User: The target is an Activator of Hsp90 ATPase homologue 1/2-like C-terminal domain-containing protein from Corynebacterium.

Target sequence: MSHQRSPETPEMLSYTISGFISRCPVQVYEAIVDHRQLSRHFATGGAQGRMSAGATVTWDFDDGSGPCTVEVLQAAHSRCLILEWSSPDAGEPAGSTTVEFAFEPANDFTRTKLTITESGWPPTTAGTRKALRECHRWTTMLTGLKAWLEHGVVLGRDLHR

Starting 66-residue minibinder: MSFVEEVIAELTKLSTKRQFRRALEEVAYEGSASRLRELLDDPEFAGFLEFYFPKVYRLIRRRAGY

Computed backbone of the complex, before any changes:
Amino acid sequence: MSHQRSPETPEMLSYTISGFISRCPVQVYEAIVDHRQLSRHFATGGAQGRMSAGATVTWDFDDGSGPCTVEVLQAAHSRCLILEWSSPDAGEPAGSTTVEFAFEPANDFTRTKLTITESGWPPTTAGTRKALRECHRWTTMLTGLKAWLEHGVVLGRDLHR
Amino acid sequence: MSFVEEVIAELTKLSTKRQFRRALEEVAYEGSASRLRELLDDPEFAGFLEFYFPKVYRLIRRRAGY
Repeated sequence: MSHQRSPETPEMLSYTISGFISRCPVQVYEAIVDHRQLSRHFATGGAQGRMSAGATVTWDFDDGSGPCTVEVLQAAHSRCLILEWSSPDAGEPAGSTTVEFAFEPANDFTRTKLTITESGWPPTTAGTRKALRECHRWTTMLTGLKAWLEHGVVLGRDLHR
Repeated sequence: MSFVEEVIAELTKLSTKRQFRRALEEVAYEGSASRLRELLDDPEFAGFLEFYFPKVYRLIRRRAGY
């Protein structure tokens, strides 16, 4: 049996989701980094600040959890966006995670494959539970982003209350 | 609004790579050297140009005086 990793180092959990949006990578990227758009399809309690490399921005979800702080680690326009944050879900487990957005043009720039990877969850029952909740949040974000860009529809308002 | 923001706003109205290339070529030919330097001095936008439109990137550099 081949040995893939050091047995003394616990493997942190990650998950990846992806989907296609029938819009160019410039539009998809801008819908995420432009706080006015992000407030419409995702951070419906309000997003403050444009995401750019080294920026700190604030997201508020309209669910009573209050605002959270997001650190933008890398921003390559229409290609990649890397964030660090502690999601506002109930405080277990404590600590931050890394979220990577990858934008791949398809069909002569007319479509974008958006891939979202969140990593850094401890391999515990609590860490797994929170990773599943966050996977649901980012899947909902991807669906809401598609609805916003392709149809101008805001799906996330009042979704959780 | 910065010139980078103006160009991005125009690009978000387009769909195909050919439309993007033509719009960026127009920026390269119509823009003043100082405006073109604004585009190149923005690392995110310059990286976008170089990665997706390398020929236009080189044209813009030449007309900017770089």

Where does it dock?

Advisor: On a site spanning the target's helical Val26, Gln27 and Glu30, a stretch from Ala75 to Arg79, and the loop bearing Asp108 and Phe109. All structures and binding effects here are computed, with nothing measured.

User: Does swapping the binder's phenylalanine 51 to valine give the target a stronger partner?

Advisor: Yes, a stronger one is predicted, and it becomes the baseline. Valine still meets the target's Arg79, and its smaller size may let the helix settle differently: Glu44 gains a backbone hydrogen bond with target His77, although Tyr52 loses one with target Ser78.

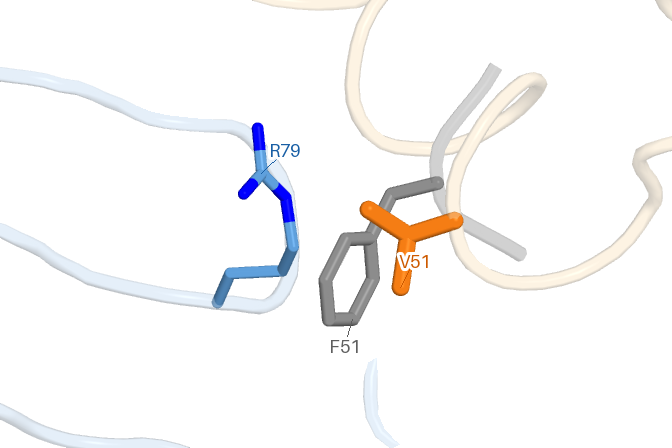
Phenylalanine 51 to valine beside Arg79, with the old side chain gray, the new orange and target residues blue. These views use one predicted model apiece and draw its polar contacts as dashes; only those that persist from model to model count as bonds in the text.

User: Is the mutant with leucine 14 to valine and phenylalanine 53 to proline a poorer binder?

Advisor: Yes, far poorer in prediction, with no reliable placement. Leu14 only grazes the target, whereas Phe53 rests against its Phe109. Proline may forfeit that aromatic contact or distort the loop, but neither swap is isolated.

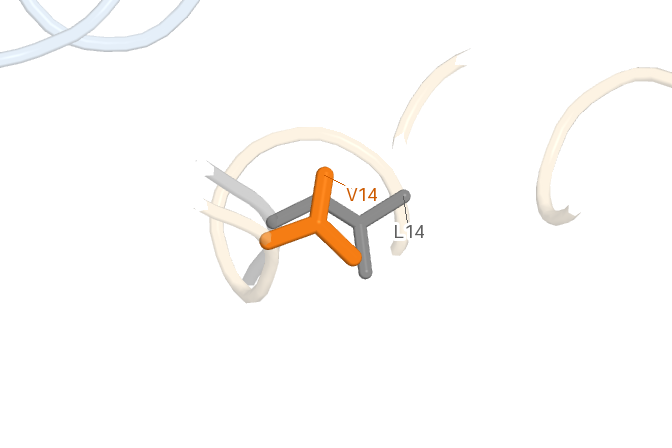
Leucine 14 to valine, with no target residue near enough to draw.

User: Do threonine 12 to leucine and lysine 55 to glutamate strengthen or weaken the complex?

Advisor: They are predicted to strengthen it, giving a new baseline. Leu12 keeps threonine's backbone hydrogen bond to target Gln27 and adds packing against the target's Val26, Gln27 and Glu30, plausibly through its longer nonpolar chain. Tyr52 regains its Ser78 bond. Position 55 makes no lasting contact, but could contribute indirectly.

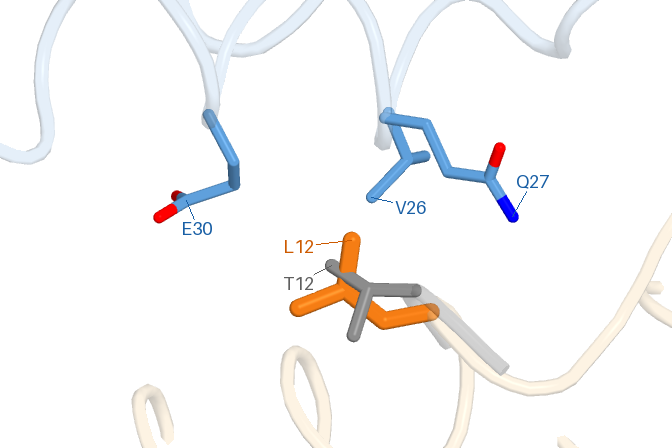
Threonine 12 to leucine beside Val26, Gln27 and Glu30.

User: Is binding impaired by lysine 17 to histidine with tyrosine 52 to alanine?

Advisor: Yes, severely in the model, which finds no trustworthy pose. In the baseline, Lys17 pairs backbones with target Asp108. Tyr52 hydrogen-bonds to the backbone of the target's Ser78 and Phe103 and lies against Arg79, Pro105 and Phe109. Alanine has neither ring nor hydroxyl, making it the likelier cause.

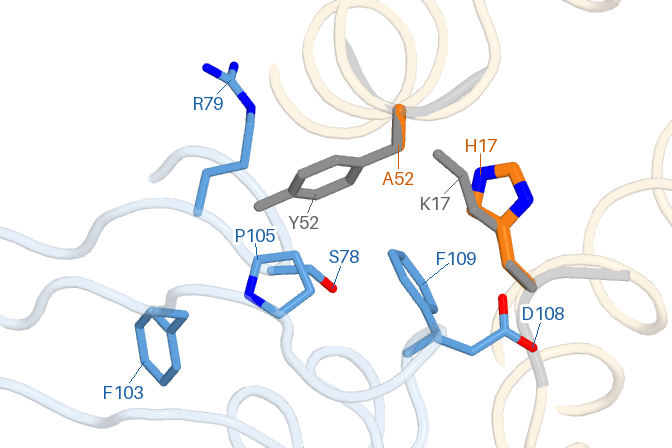
Tyrosine 52 to alanine and lysine 17 to histidine, overlaid on the earlier pose near Ser78, Phe103 and Asp108.

User: Do serine 15 to glutamate, lysine 17 to glutamate and glutamate 44 to methionine make a stronger partner?

Advisor: No, a much weaker predicted partner, without a dependable pose. The new glutamates may repel the target's nearby Asp108, while methionine lacks the polar tip of Glu44, which hydrogen-bonds to the backbone of target Ala53.

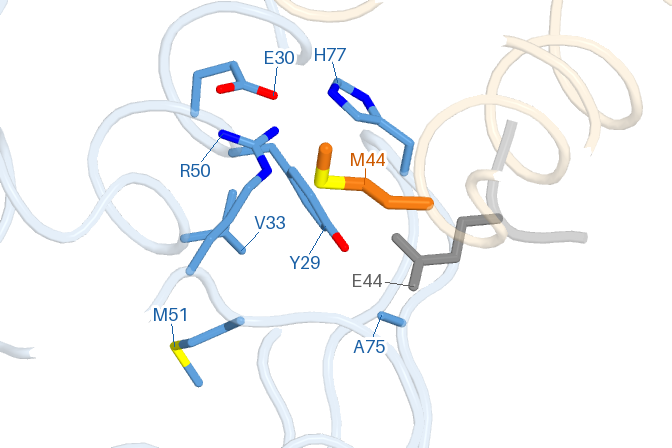
Glutamate 44 to methionine near Tyr29, Ala75 and His77.

User: Is the mutant with leucine 12 to threonine, lysine 17 to arginine and phenylalanine 20 to leucine a poorer binder?

Advisor: No, it is predicted to be about equivalent, so the baseline stays. Arg17 retains lysine's contacts. Thr12 loses packing on the target's Val26 and Gln27, and Leu20 keeps Phe109 but loses Cys24 and Val26. The contacts don't explain why this costs so little.

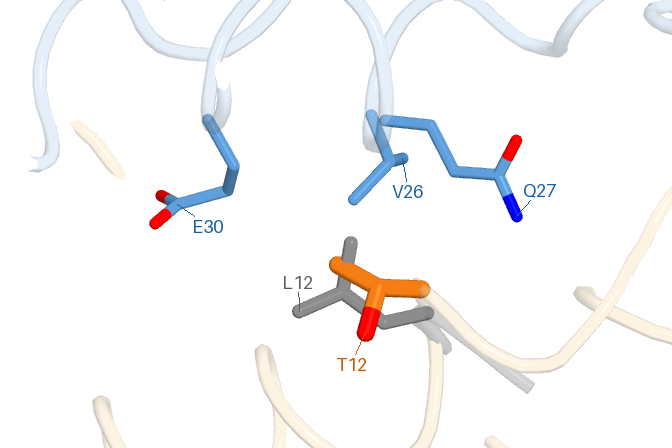
Leucine 12 to threonine beside Val26, Gln27 and Glu30.

User: Do threonine 16 to isoleucine, phenylalanine 20 to leucine and phenylalanine 48 to tyrosine strengthen or weaken the complex?

Advisor: They weaken it greatly in prediction, leaving its placement uncertain. Leu20 has just been tolerated, which points toward the others. Thr16 touches target Thr110, and Phe48 nestles among the target's Val26, Ser78 and Phe109, where an added hydroxyl may not fit.

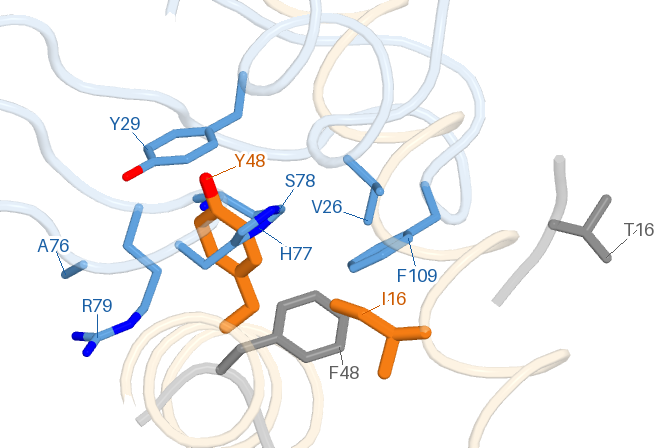
Phenylalanine 48 to tyrosine and threonine 16 to isoleucine, overlaid on the earlier pose near Val26, Ser78 and Phe109.

User: Is binding impaired by valine 51 to alanine?

Advisor: Yes, the predicted loss is large. Alanine still touches target Arg79, but Glu44 loses the target's Ser52 and His77, and Phe48 loses its Phe109. Since valine beats both phenylalanine and alanine, intermediate bulk seems to seat this helix best.

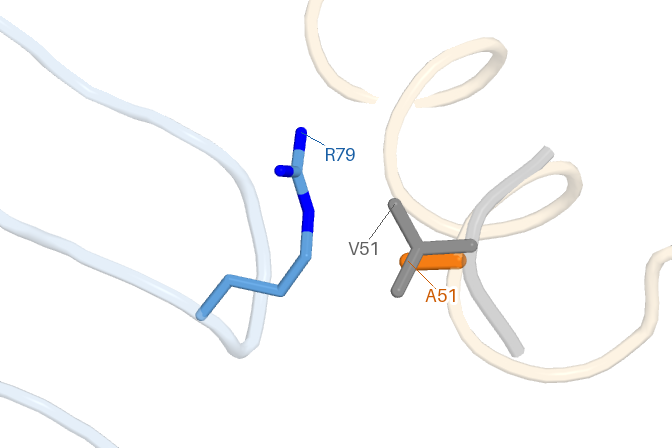
Valine 51 to alanine beside Arg79.

User: Do glutamate 5 to aspartate, serine 15 to glycine and threonine 16 to serine make a stronger partner?

Advisor: No, a weaker one is expected. Position 5 has no stable contact either way. Ser16 gives up threonine's packing on target Thr110, Tyr52 stops packing on target Ser78, and Gly15, like the serine before it, only brushes the target and may loosen the loop.

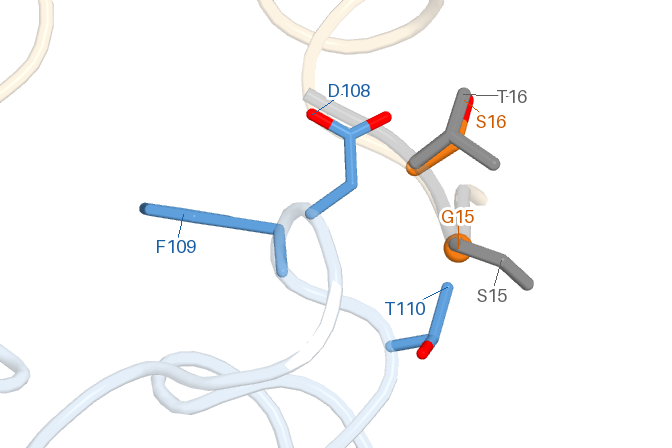
Threonine 16 to serine and serine 15 to glycine near Asp108, Phe109 and Thr110.

User: Is the mutant with leucine 12 to glutamine, phenylalanine 48 to leucine and tyrosine 52 to leucine a poorer binder?

Advisor: Yes, far poorer by prediction, with no convincing pose. Two rings that face target Phe109 disappear, along with tyrosine's hydroxyl, and a polar residue replaces the leucine beside target Val26. Any of these could matter.

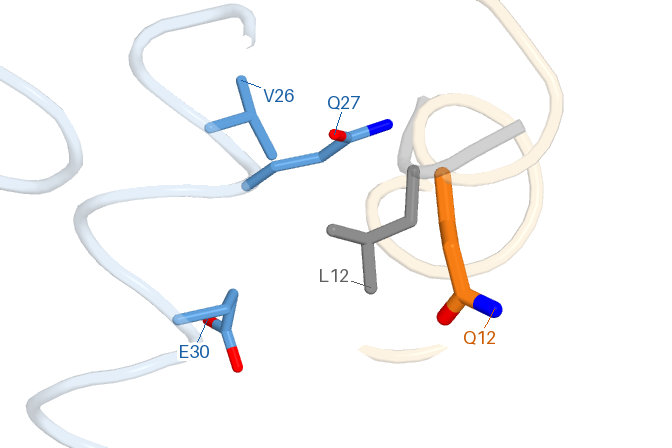
Leucine 12 to glutamine, overlaid on the earlier pose beside Val26, Gln27 and Glu30.

User: Do leucine 11 to glutamate, lysine 17 to methionine and phenylalanine 48 to histidine strengthen or weaken the complex?

Advisor: The modelled complex weakens sharply and has no credible arrangement. Leu11 skims target Val26 and Phe48 presses against it, so polar replacements may suit that greasy spot badly. Methionine also removes a positive charge near target Asp108.

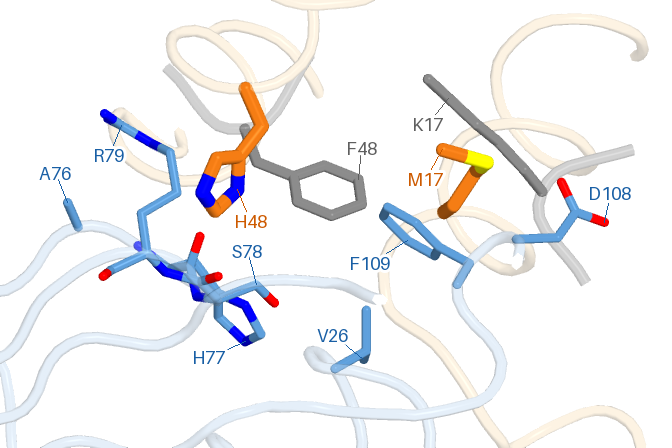
Phenylalanine 48 to histidine and lysine 17 to methionine, overlaid on the earlier pose near Val26, Ser78 and Asp108.

User: Is binding impaired by leucine 14 to asparagine, lysine 17 to arginine and phenylalanine 20 to tryptophan?

Advisor: Yes, heavily in prediction, and the pose becomes unreliable. Arg17 is tolerated in an earlier mutant. Tryptophan may crowd phenylalanine's space among the target's Cys24, Val26 and Phe109, or losing Leu14 may unsettle the binder's loop.

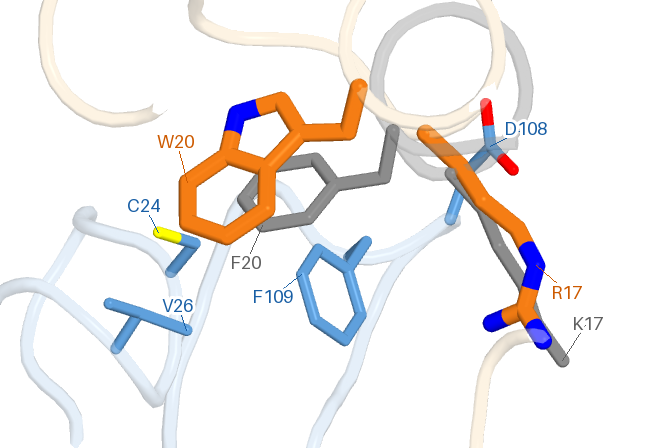
Phenylalanine 20 to tryptophan and lysine 17 to arginine near Cys24, Val26, Asp108 and Phe109.

User: Do isoleucine 8 to phenylalanine, glycine 47 to serine and tyrosine 52 to histidine make a stronger partner?

Advisor: No, a far weaker one is predicted, with no clear docking. Histidine may be too short for tyrosine's hydrogen bonds. The other swaps add bulk where Ile8 meets the target's Glu30 and His77 and where Gly47 grazes its Arg79.

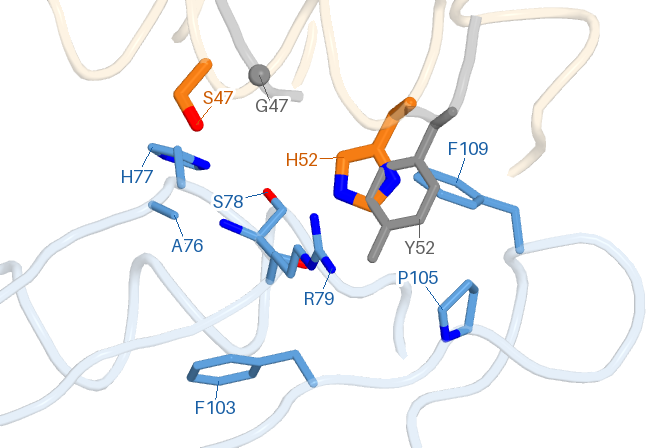
Tyrosine 52 to histidine and glycine 47 to serine near Ser78, Arg79 and Phe103.

User: Is the mutant with lysine 17 to histidine, phenylalanine 20 to leucine and glutamate 30 to arginine a poorer binder?

Advisor: No, it is a better predicted binder and becomes the baseline. His17 keeps the backbone bond to target Asp108, it and Leu20 both touch target Phe109, and Phe48 trades Phe109 for target His77. Position 30 makes no persistent contact, so the gain has no obvious explanation. Tolerating His17 further implicates Ala52 in their earlier joint loss.

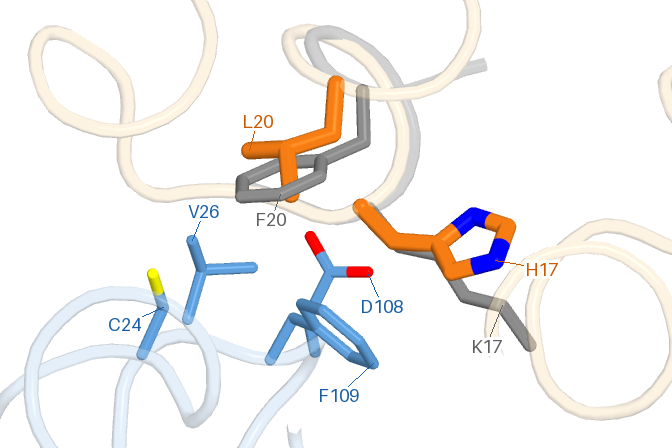
Lysine 17 to histidine and phenylalanine 20 to leucine near Cys24, Val26, Asp108 and Phe109.

User: Does phenylalanine 48 to arginine strengthen or weaken the complex?

Advisor: It weakens the predicted complex greatly. The binder adopts another pose, with Arg48 against the target's Leu132, His136 and like-charged Arg133. Phenylalanine's niche by the target's Val26, His77 and Ser78 apparently suits a charged chain poorly.

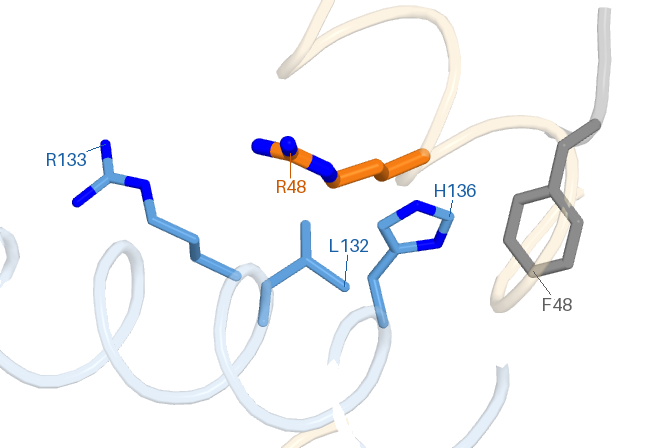
Phenylalanine 48 to arginine near Leu132, Arg133 and His136, with the old binder overlaid on the new pose.

User: Is binding impaired by glutamate 44 to tyrosine?

Advisor: Yes, predicted binding falls steeply. The pose shifts, and Tyr44 packs only on target Ala76, losing glutamate's hydrogen bonds to the target's Ala53 and His77. The ring probably cannot fit the same polar site.

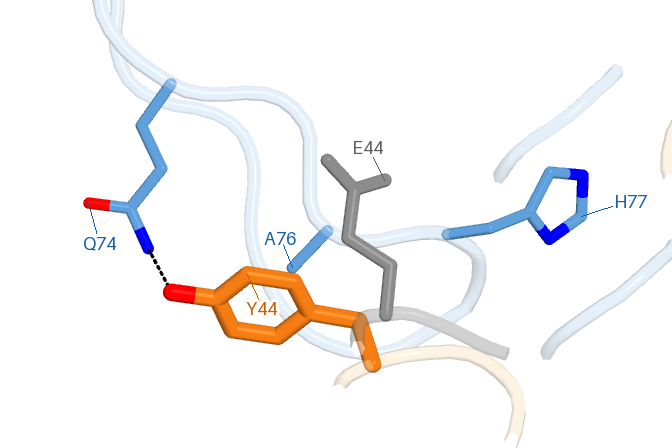
Glutamate 44 to tyrosine near Gln74, Ala76 and His77, with the old binder overlaid on the new pose.

User: Which design is best overall?

Advisor: The baseline carrying Leu12, His17, Leu20, Arg30, Val51 and Glu55. It is predicted to bind far better than the start, with a confidently modelled interface.

Final sequence: MSFVEEVIAELLKLSTHRQLRRALEEVAYRGSASRLRELLDDPEFAGFLEVYFPEVYRLIRRRAGY

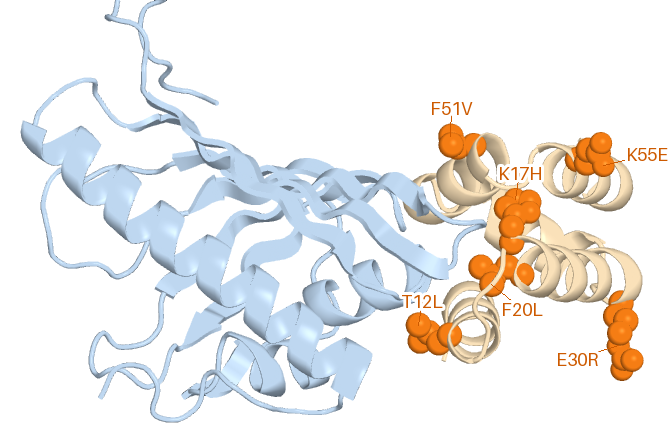
The final complex, target pale blue and binder pale orange, with changed side chains as orange spheres.

User: What does this target want from a binder?

Advisor: The predictions favor Glu44 for hydrogen bonds to the target's backbone, a nonpolar ring at 48 beside its Val26, and mid-sized Val51 against its Arg79. Evidence from combined swaps also supports Tyr52 for packing and hydrogen bonding, Ile8 and Leu12 against the target's helix, and Thr16 and Phe53 against its loop. Position 17 bonds through its backbone and accepts lysine, arginine or histidine, while 20 accepts leucine or phenylalanine.

The predictions most clearly disfavor tyrosine at 44, arginine at 48 and alanine at 51. Less certainly, they count against replacing Tyr52, enlarging Phe20 or adding acids near the target's Asp108.